# Substitutions in a minibinder against a DUF192 domain-containing protein

We start with a helical minibinder of 72 residues, which lays its second and third helices against a DUF192 domain-containing protein from Bacillota. All the structures and binding effects we discuss come from a computer model, and none from measurement at the bench.

Here is the target: MEIYNTTRQVVLAEDVQVAVNFFDRLKGLLGRREFRVGEGLLLKPCRAVHSCFMLFPIDVVFLDDQMVVVHIIEGLPPFRLSPVIYEASSVLELPAGVTRLSGTRIGDRLSLRVSFH

And here is the starting design: SVAEEVRALINEARSYELSPLDKAVVDFFEANLIKYEALEAKGEATEEQREQMEGAVLQLEDLIEDAREAQQ

Binder helix 2 makes largely hydrophobic contacts. Its Leu21, Ala24 and Val25 gather around target Phe53, while its Phe28 lies against target His50, Cys52, Phe79 and Leu81.

Helix 3 is more polar. Binder Glu51, Gln52, Gln59 and Asp66 hydrogen-bond to the target backbone at Val84, Leu81, His50 and Phe22, respectively. Binder Glu54 hydrogen-bonds to target Tyr86, and binder Asp62 forms a salt bridge with target Arg25.

In each round we alter the binder, beginning from the best design so far and comparing the result with it.

## Round 1: p.Asp22Val

The substitution p.Asp22Val, in helix 2, is predicted to be strongly beneficial. The aspartate only grazes target Phe22 and Leu26, whereas valine settles against target Phe23. Binder Asp66 also picks up a contact with target Asn21.

A carboxylate gives up favorable interactions with water when it approaches such greasy residues, so a small hydrophobic side chain probably suits this spot better. We carry Val22 forward.

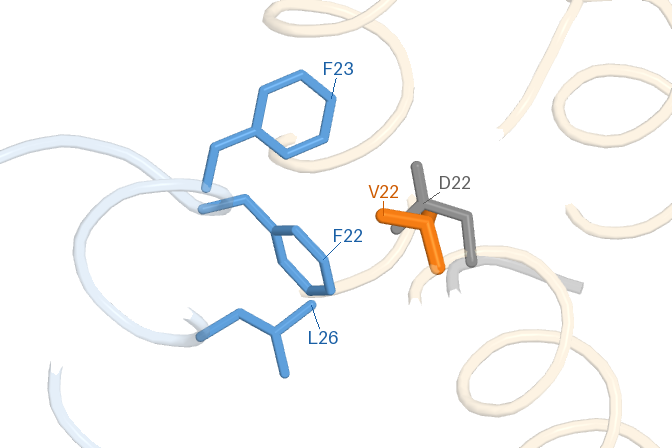
Here p.Asp22Val appears with the old side chain in gray, the new one in orange, and target Phe22, Phe23 and Leu26 in blue. Dashes in these pictures mark polar contacts in a single prediction; the description keeps to bonds found in a majority of the models.

## Round 2: p.Gln59Met

In helix 3 we try p.Gln59Met, and the prediction is neutral. Glutamine rests on target Ala48 and Val49 and hydrogen-bonds to the backbone of target His50. Methionine gives up that bond but lies against the same residues. Its nonpolar packing may make up for the lost polar contact. Gln59 stays.

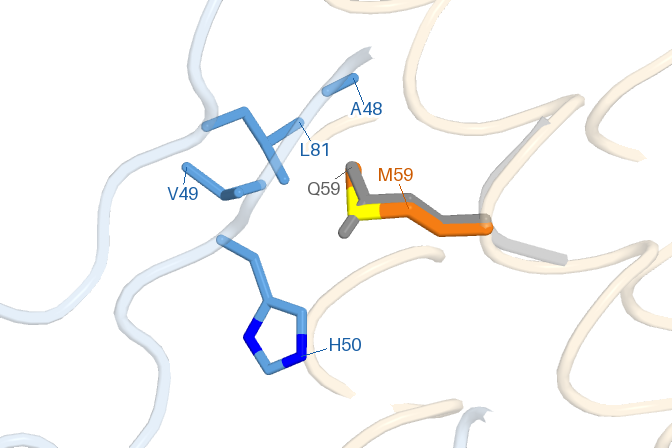
The substitution p.Gln59Met is shown beside target Ala48, Val49, His50 and Leu81.

## Round 3: p.Ala24Gly and p.Glu48Leu

Together, p.Ala24Gly in helix 2 and p.Glu48Leu in helix 3 are predicted to be beneficial. Alanine leans on target Phe53, while glycine only skims target Cys52 and Phe53. At binder position 48, glutamate has no consistent partner, but leucine reaches target Pro83.

Covering the nonpolar proline ring is a plausible source of the gain, though we cannot separate the two substitutions. Both join the best design so far.

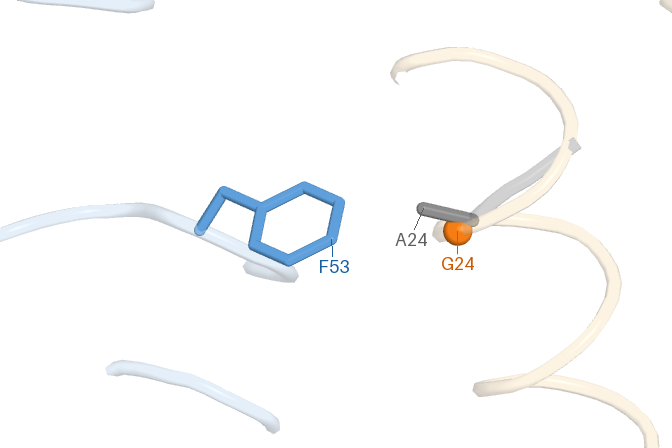
This view shows p.Ala24Gly next to target Phe53.

## Round 4: p.Val25Leu and p.Phe28Arg

We pair p.Val25Leu with p.Phe28Arg, both in helix 2, and the predicted effect is strongly deleterious. Beforehand, the valine touches target Phe22, Leu26 and Phe53, and the phenylalanine sits among target His50, Cys52, Phe79, Arg80 and Leu81.

The variant cannot be placed reliably on the target, so we have no new contacts to read. Arginine would bring positive charge into a largely hydrophobic site beside target Arg80, and leucine might crowd its neighbors. Either could contribute, and we keep neither.

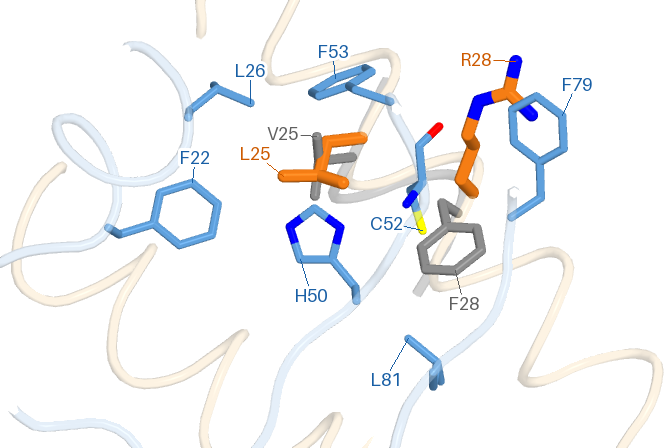
Here are p.Val25Leu and p.Phe28Arg with target Phe22, Leu26, His50, Cys52, Phe53, Phe79 and Leu81.

## Round 5: p.Leu58Tyr and p.Asp66Glu

The helix 3 substitutions p.Leu58Tyr and p.Asp66Glu are predicted to be deleterious as a pair. Tyrosine retains leucine's contact with target Arg47, hydrogen-bonds to that residue's backbone and reaches target Cys46. Glutamate stays against target Phe22 and Phe23, but lacks aspartate's bonds to their backbone and its contact with target Asn21.

Elsewhere, binder Asp62 gains target Phe22, but binder Val22 loses target Phe23 and binder Val25 loses target Phe22 and Phe53. Looser packing along helix 2 may outweigh what the tyrosine adds. We set the pair aside.

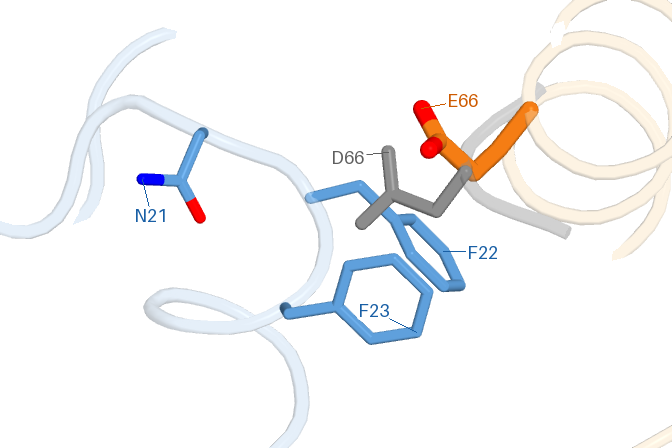
Target Asn21, Phe22 and Phe23 are drawn around p.Asp66Glu.

## Round 6: p.Gly24Ala and p.Asp66Glu

Now p.Gly24Ala restores the starting residue in helix 2, alongside p.Asp66Glu, and the combination is predicted to be deleterious. Alanine regains target Phe53, and glutamate again lacks the backbone hydrogen bonds. Binder Leu21, Val22 and Val25 lose touch with target Phe53, Phe23 and Phe22, respectively.

This round and the previous one share Glu66 and a loss of helix 2 contacts. The longer acid may shift how the binder sits, although neither round tests it alone. We keep Gly24 and Asp66.

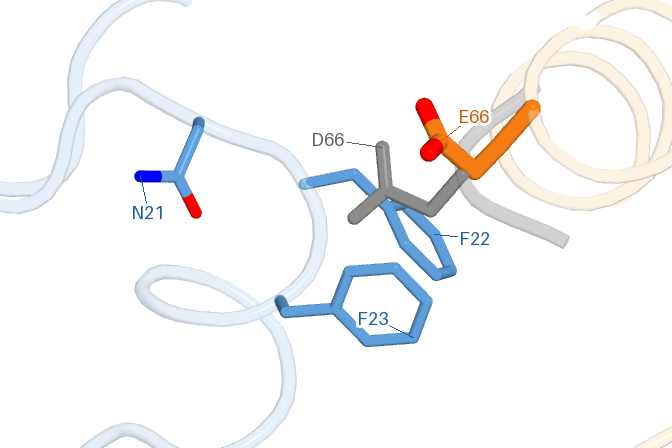
This variant's p.Asp66Glu is shown with target Asn21, Phe22 and Phe23.

## Round 7: p.Phe28His

On its own, p.Phe28His in helix 2 is predicted to be strongly deleterious. Histidine still meets target Cys52, Phe79 and Arg80, and even adds a hydrogen bond to the backbone of that arginine. But it loses target His50 and Leu81, and binder Val22 comes away from target Phe23.

The likely lesson is that this site needs a large nonpolar ring, and a smaller, polar one cannot compensate with a hydrogen bond. Phe28 remains.

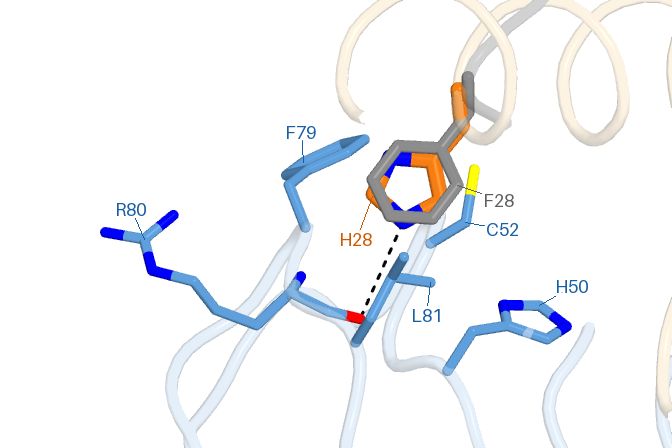
We see p.Phe28His among target His50, Cys52, Phe79, Arg80 and Leu81.

## Round 8: p.Asn11Glu and p.Val25Ile

For p.Asn11Glu in helix 1 with p.Val25Ile in helix 2, the predicted effect is neutral. Binder position 11 has no lasting contact with the target in either form. Isoleucine keeps valine's partners, target Phe22, Leu26 and Phe53, and adds target His50, while binder Val22 loses target Phe23.

There seems to be room for a slightly larger beta-branched side chain, with no evident net reward. The best design so far is unchanged.

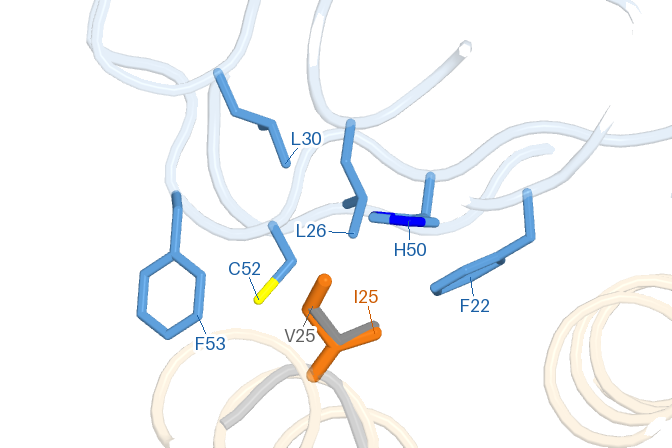
The close-up shows p.Val25Ile with target Phe22, Leu26, Leu30, His50, Cys52 and Phe53.

## Round 9: p.Phe29Trp and p.Leu63Pro

Combining p.Phe29Trp in helix 2 with p.Leu63Pro in helix 3 is predicted to be strongly deleterious. Before the change, the phenylalanine rests on target Leu81 and the leucine on target Phe22. Afterward, the model finds no dependable arrangement of the complex.

Proline lacks the backbone amide hydrogen that a helix relies on, so it may distort helix 3. Tryptophan may also be too bulky for its site. We cannot apportion the damage, and we drop both.

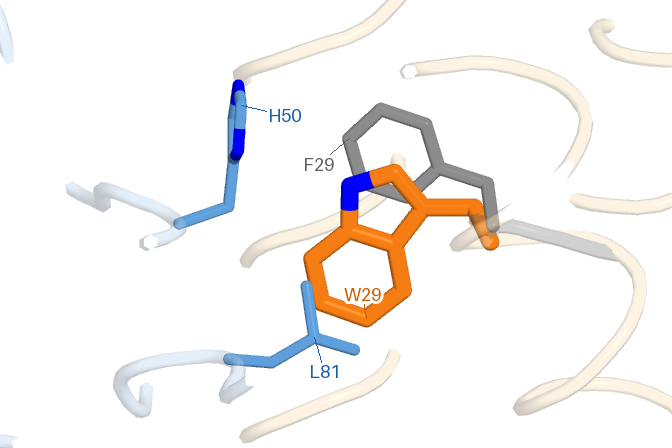
With the variant overlaid on the earlier design's pose, p.Phe29Trp is shown beside target His50 and Leu81.

## Round 10: p.Gln59Glu

Back in helix 3, p.Gln59Glu is predicted to be deleterious. The contacts do not explain this: glutamate keeps target Ala48 and Val49, keeps the bond to the backbone of target His50, and adds packing against that histidine.

Remember that uncharged methionine is tolerated here. We can infer that the trouble may be the cost of partly burying a negative charge. We stay with glutamine.

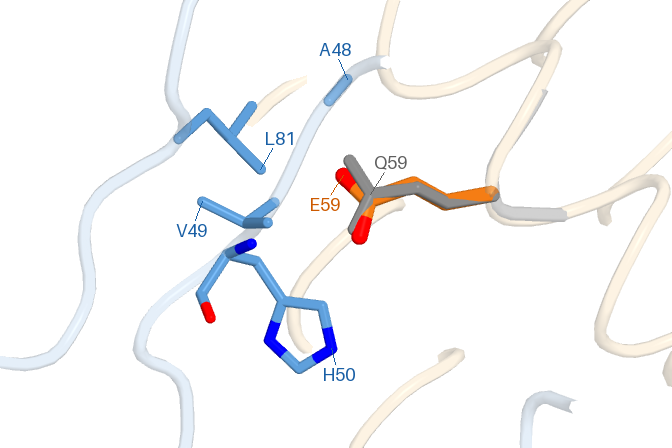
Target Ala48, Val49, His50 and Leu81 frame p.Gln59Glu.

## Round 11: p.Val22Ile

With p.Val22Ile in helix 2, predicted binding is essentially unchanged. Isoleucine meets target Phe23 just as valine does, and binder Asp62 gains contact with target Phe22. Valine apparently supplies enough hydrophobic surface already, so we retain it.

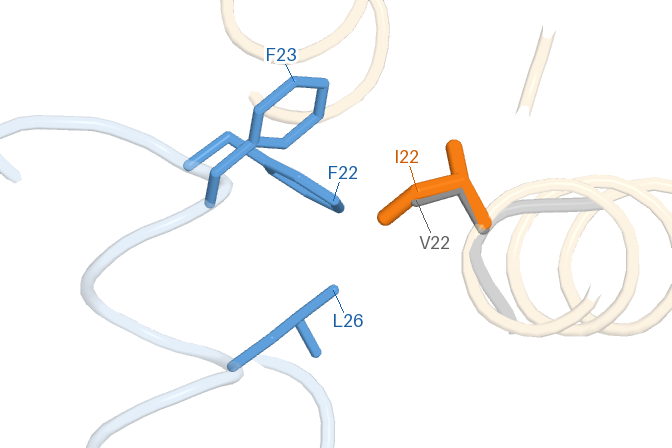
Here p.Val22Ile is drawn near target Phe22, Phe23 and Leu26.

## Round 12: p.Glu51Tyr and p.Ala56Val

We make p.Glu51Tyr and p.Ala56Val in helix 3, and the pair is predicted to be beneficial. Tyrosine preserves glutamate's contact with target Pro83 and the backbone-to-backbone hydrogen bond with target Val84, and it adds packing against target Val84 and Tyr86. Valine reaches target Leu81, where alanine has no regular contact.

Binder Asp62 also gains target Phe22, while binder Leu21, Val25 and Phe28 lose target Leu26, Phe22 and His50, respectively. Better coverage of the target's nonpolar loop residues plausibly outweighs those losses. The credit belongs to the pair, and both go forward.

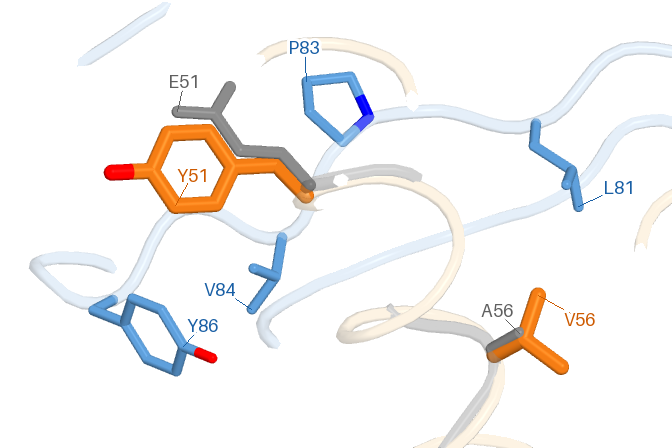
Both p.Glu51Tyr and p.Ala56Val appear with target Leu81, Pro83, Val84 and Tyr86.

## Round 13: p.Leu21Tyr and p.Val25Leu

In helix 2, p.Leu21Tyr plus p.Val25Leu is predicted to be deleterious. Tyrosine keeps target Leu30 and Phe53, adds target Leu26, and hydrogen-bonds to the backbone of target Cys52. The new leucine keeps target His50 but exchanges target Leu26 and Phe53 for Phe22 and Cys52. Binder Val22 moves from target Phe23 to Phe22, which binder Asp62 no longer touches.

Enlarging two side chains a helical turn apart may force a poorer fit despite the new contacts. Neither is kept.

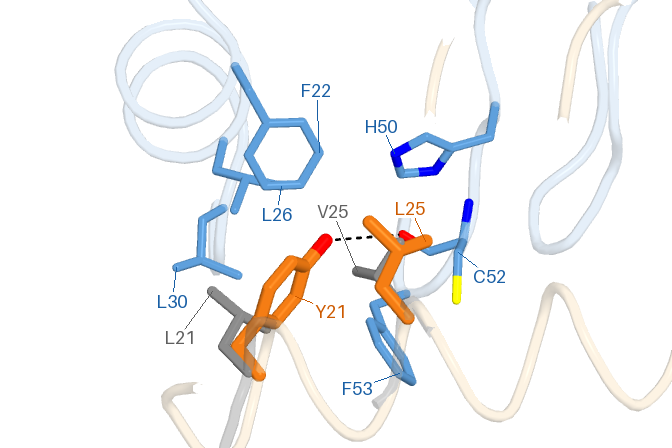
This view shows p.Leu21Tyr and p.Val25Leu with target Phe22, Leu26, Leu30, His50, Cys52 and Phe53.

## Round 14: p.Gly55Val and p.Asp62Leu

The predicted effect of p.Gly55Val with p.Asp62Leu, both in helix 3, is strongly deleterious. The glycine just brushes target Ala48 and Val84, and the aspartate lies against target Phe22 while pairing with target Arg25. The variant yields no trustworthy bound structure.

Valine may not fit where the helix passes close to the target, and leucine cannot form the salt bridge. Either or both could be responsible, so Gly55 and Asp62 stay.

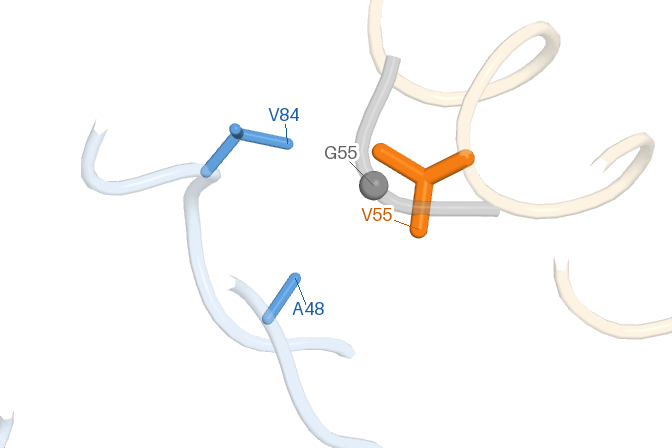
The substitution p.Gly55Val is drawn with target Ala48 and Val84.

## Round 15: p.Asp66Ala

Toward the end of helix 3, p.Asp66Ala is predicted to be neutral. Alanine still touches target Phe22 and Phe23, without the bonds to their backbone or the contact with target Asn21. Binder Leu21 and Phe28 regain target Leu26 and His50, respectively. Binder Val22 shifts from target Phe23 to Phe22, and binder Asp62 loses target Phe22.

So aspartate's hydrogen bonds look dispensable in this design. If glutamate contributes to the earlier setbacks, accommodating its longer charged side chain is a likelier problem than the missing bonds alone. We keep Asp66.

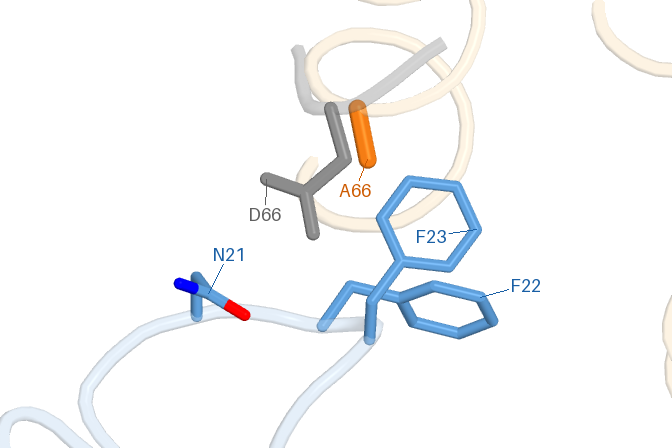
We see p.Asp66Ala alongside target Asn21, Phe22 and Phe23.

## Round 16: p.Glu54Trp and p.Leu63Val

Made together in helix 3, p.Glu54Trp and p.Leu63Val are predicted to be deleterious. Tryptophan trades glutamate's hydrogen bond with target Tyr86 for contact with target Val84. Valine, like leucine, touches target Phe22. Binder Leu21 and Val22 gain target Leu26 and Phe22, respectively, and binder Asp66 loses target Asn21.

The lost hydrogen bond may matter, as may valine's shorter reach and weaker preference for helices. We adopt neither substitution.

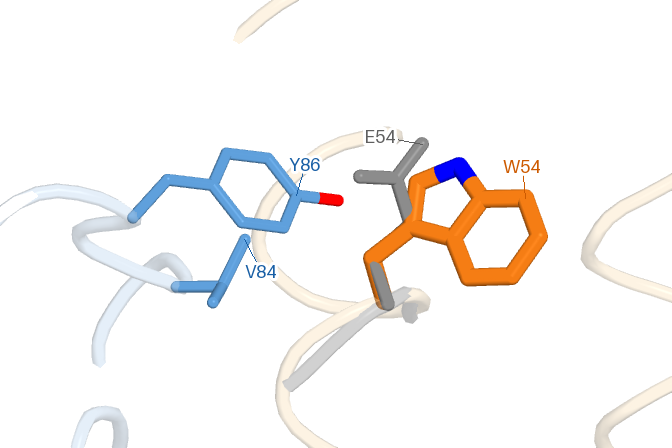
Target Val84 and Tyr86 are shown beside p.Glu54Trp.

## The resulting design

The best design overall comes from round 12 and carries p.Asp22Val, p.Ala24Gly, p.Glu48Leu, p.Glu51Tyr and p.Ala56Val. Relative to the start, this set is predicted to be strongly beneficial, and the interface is modeled with confidence.

Here is its sequence: SVAEEVRALINEARSYELSPLVKGVVDFFEANLIKYEALEAKGEATELQRYQMEGVVLQLEDLIEDAREAQQ

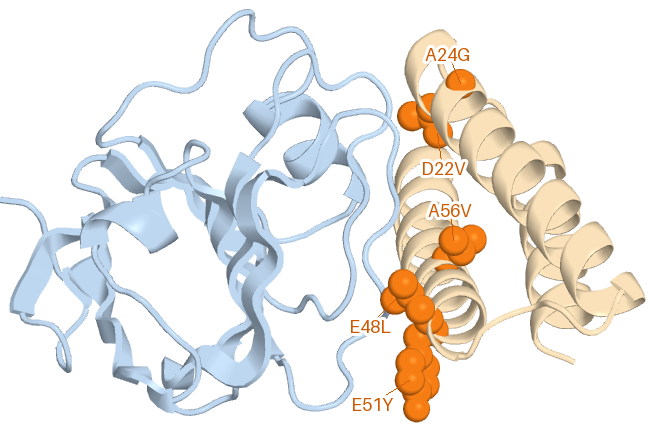
The whole complex shows the target in pale blue and the binder in pale orange, with side chains that differ from the start as orange spheres.

## What this target wants from a binder

On binder helix 2, the predictions favor a hydrophobic face of well-matched sizes. The clearest evidence is for phenylalanine at 28, against target Cys52, Phe79, Arg80 and Leu81, and for valine or isoleucine at 22, against target Phe23. Binder Leu21 and Val25 cover target Phe53, with isoleucine apparently tolerated at 25, and binder Phe29 meets target His50 and Leu81.

On helix 3, they favor covering the target loop from Leu81 to Tyr86 with binder Leu48, Tyr51 and Val56, although each enters as part of a pair. Binder position 59 does best uncharged, as glutamine or methionine, and position 66 accepts a short aspartate or alanine. The favored design also retains Gly55 and Leu63, along with the polar links from binder Gln52, Glu54 and Asp62 to target Leu81, Tyr86 and Arg25, respectively.

The predictions argue directly against aspartate at binder position 22, histidine at 28 and glutamate at 59. Paired substitutions add more tentative warnings against arginine at 28, leucine at 25, glutamate at 66, proline or valine at 63, extra bulk at 21, 29, 54, 55 or 58, and removal of the salt bridge. Across the series, well-fitted nonpolar contact is a better guide to predicted binding than an added hydrogen bond.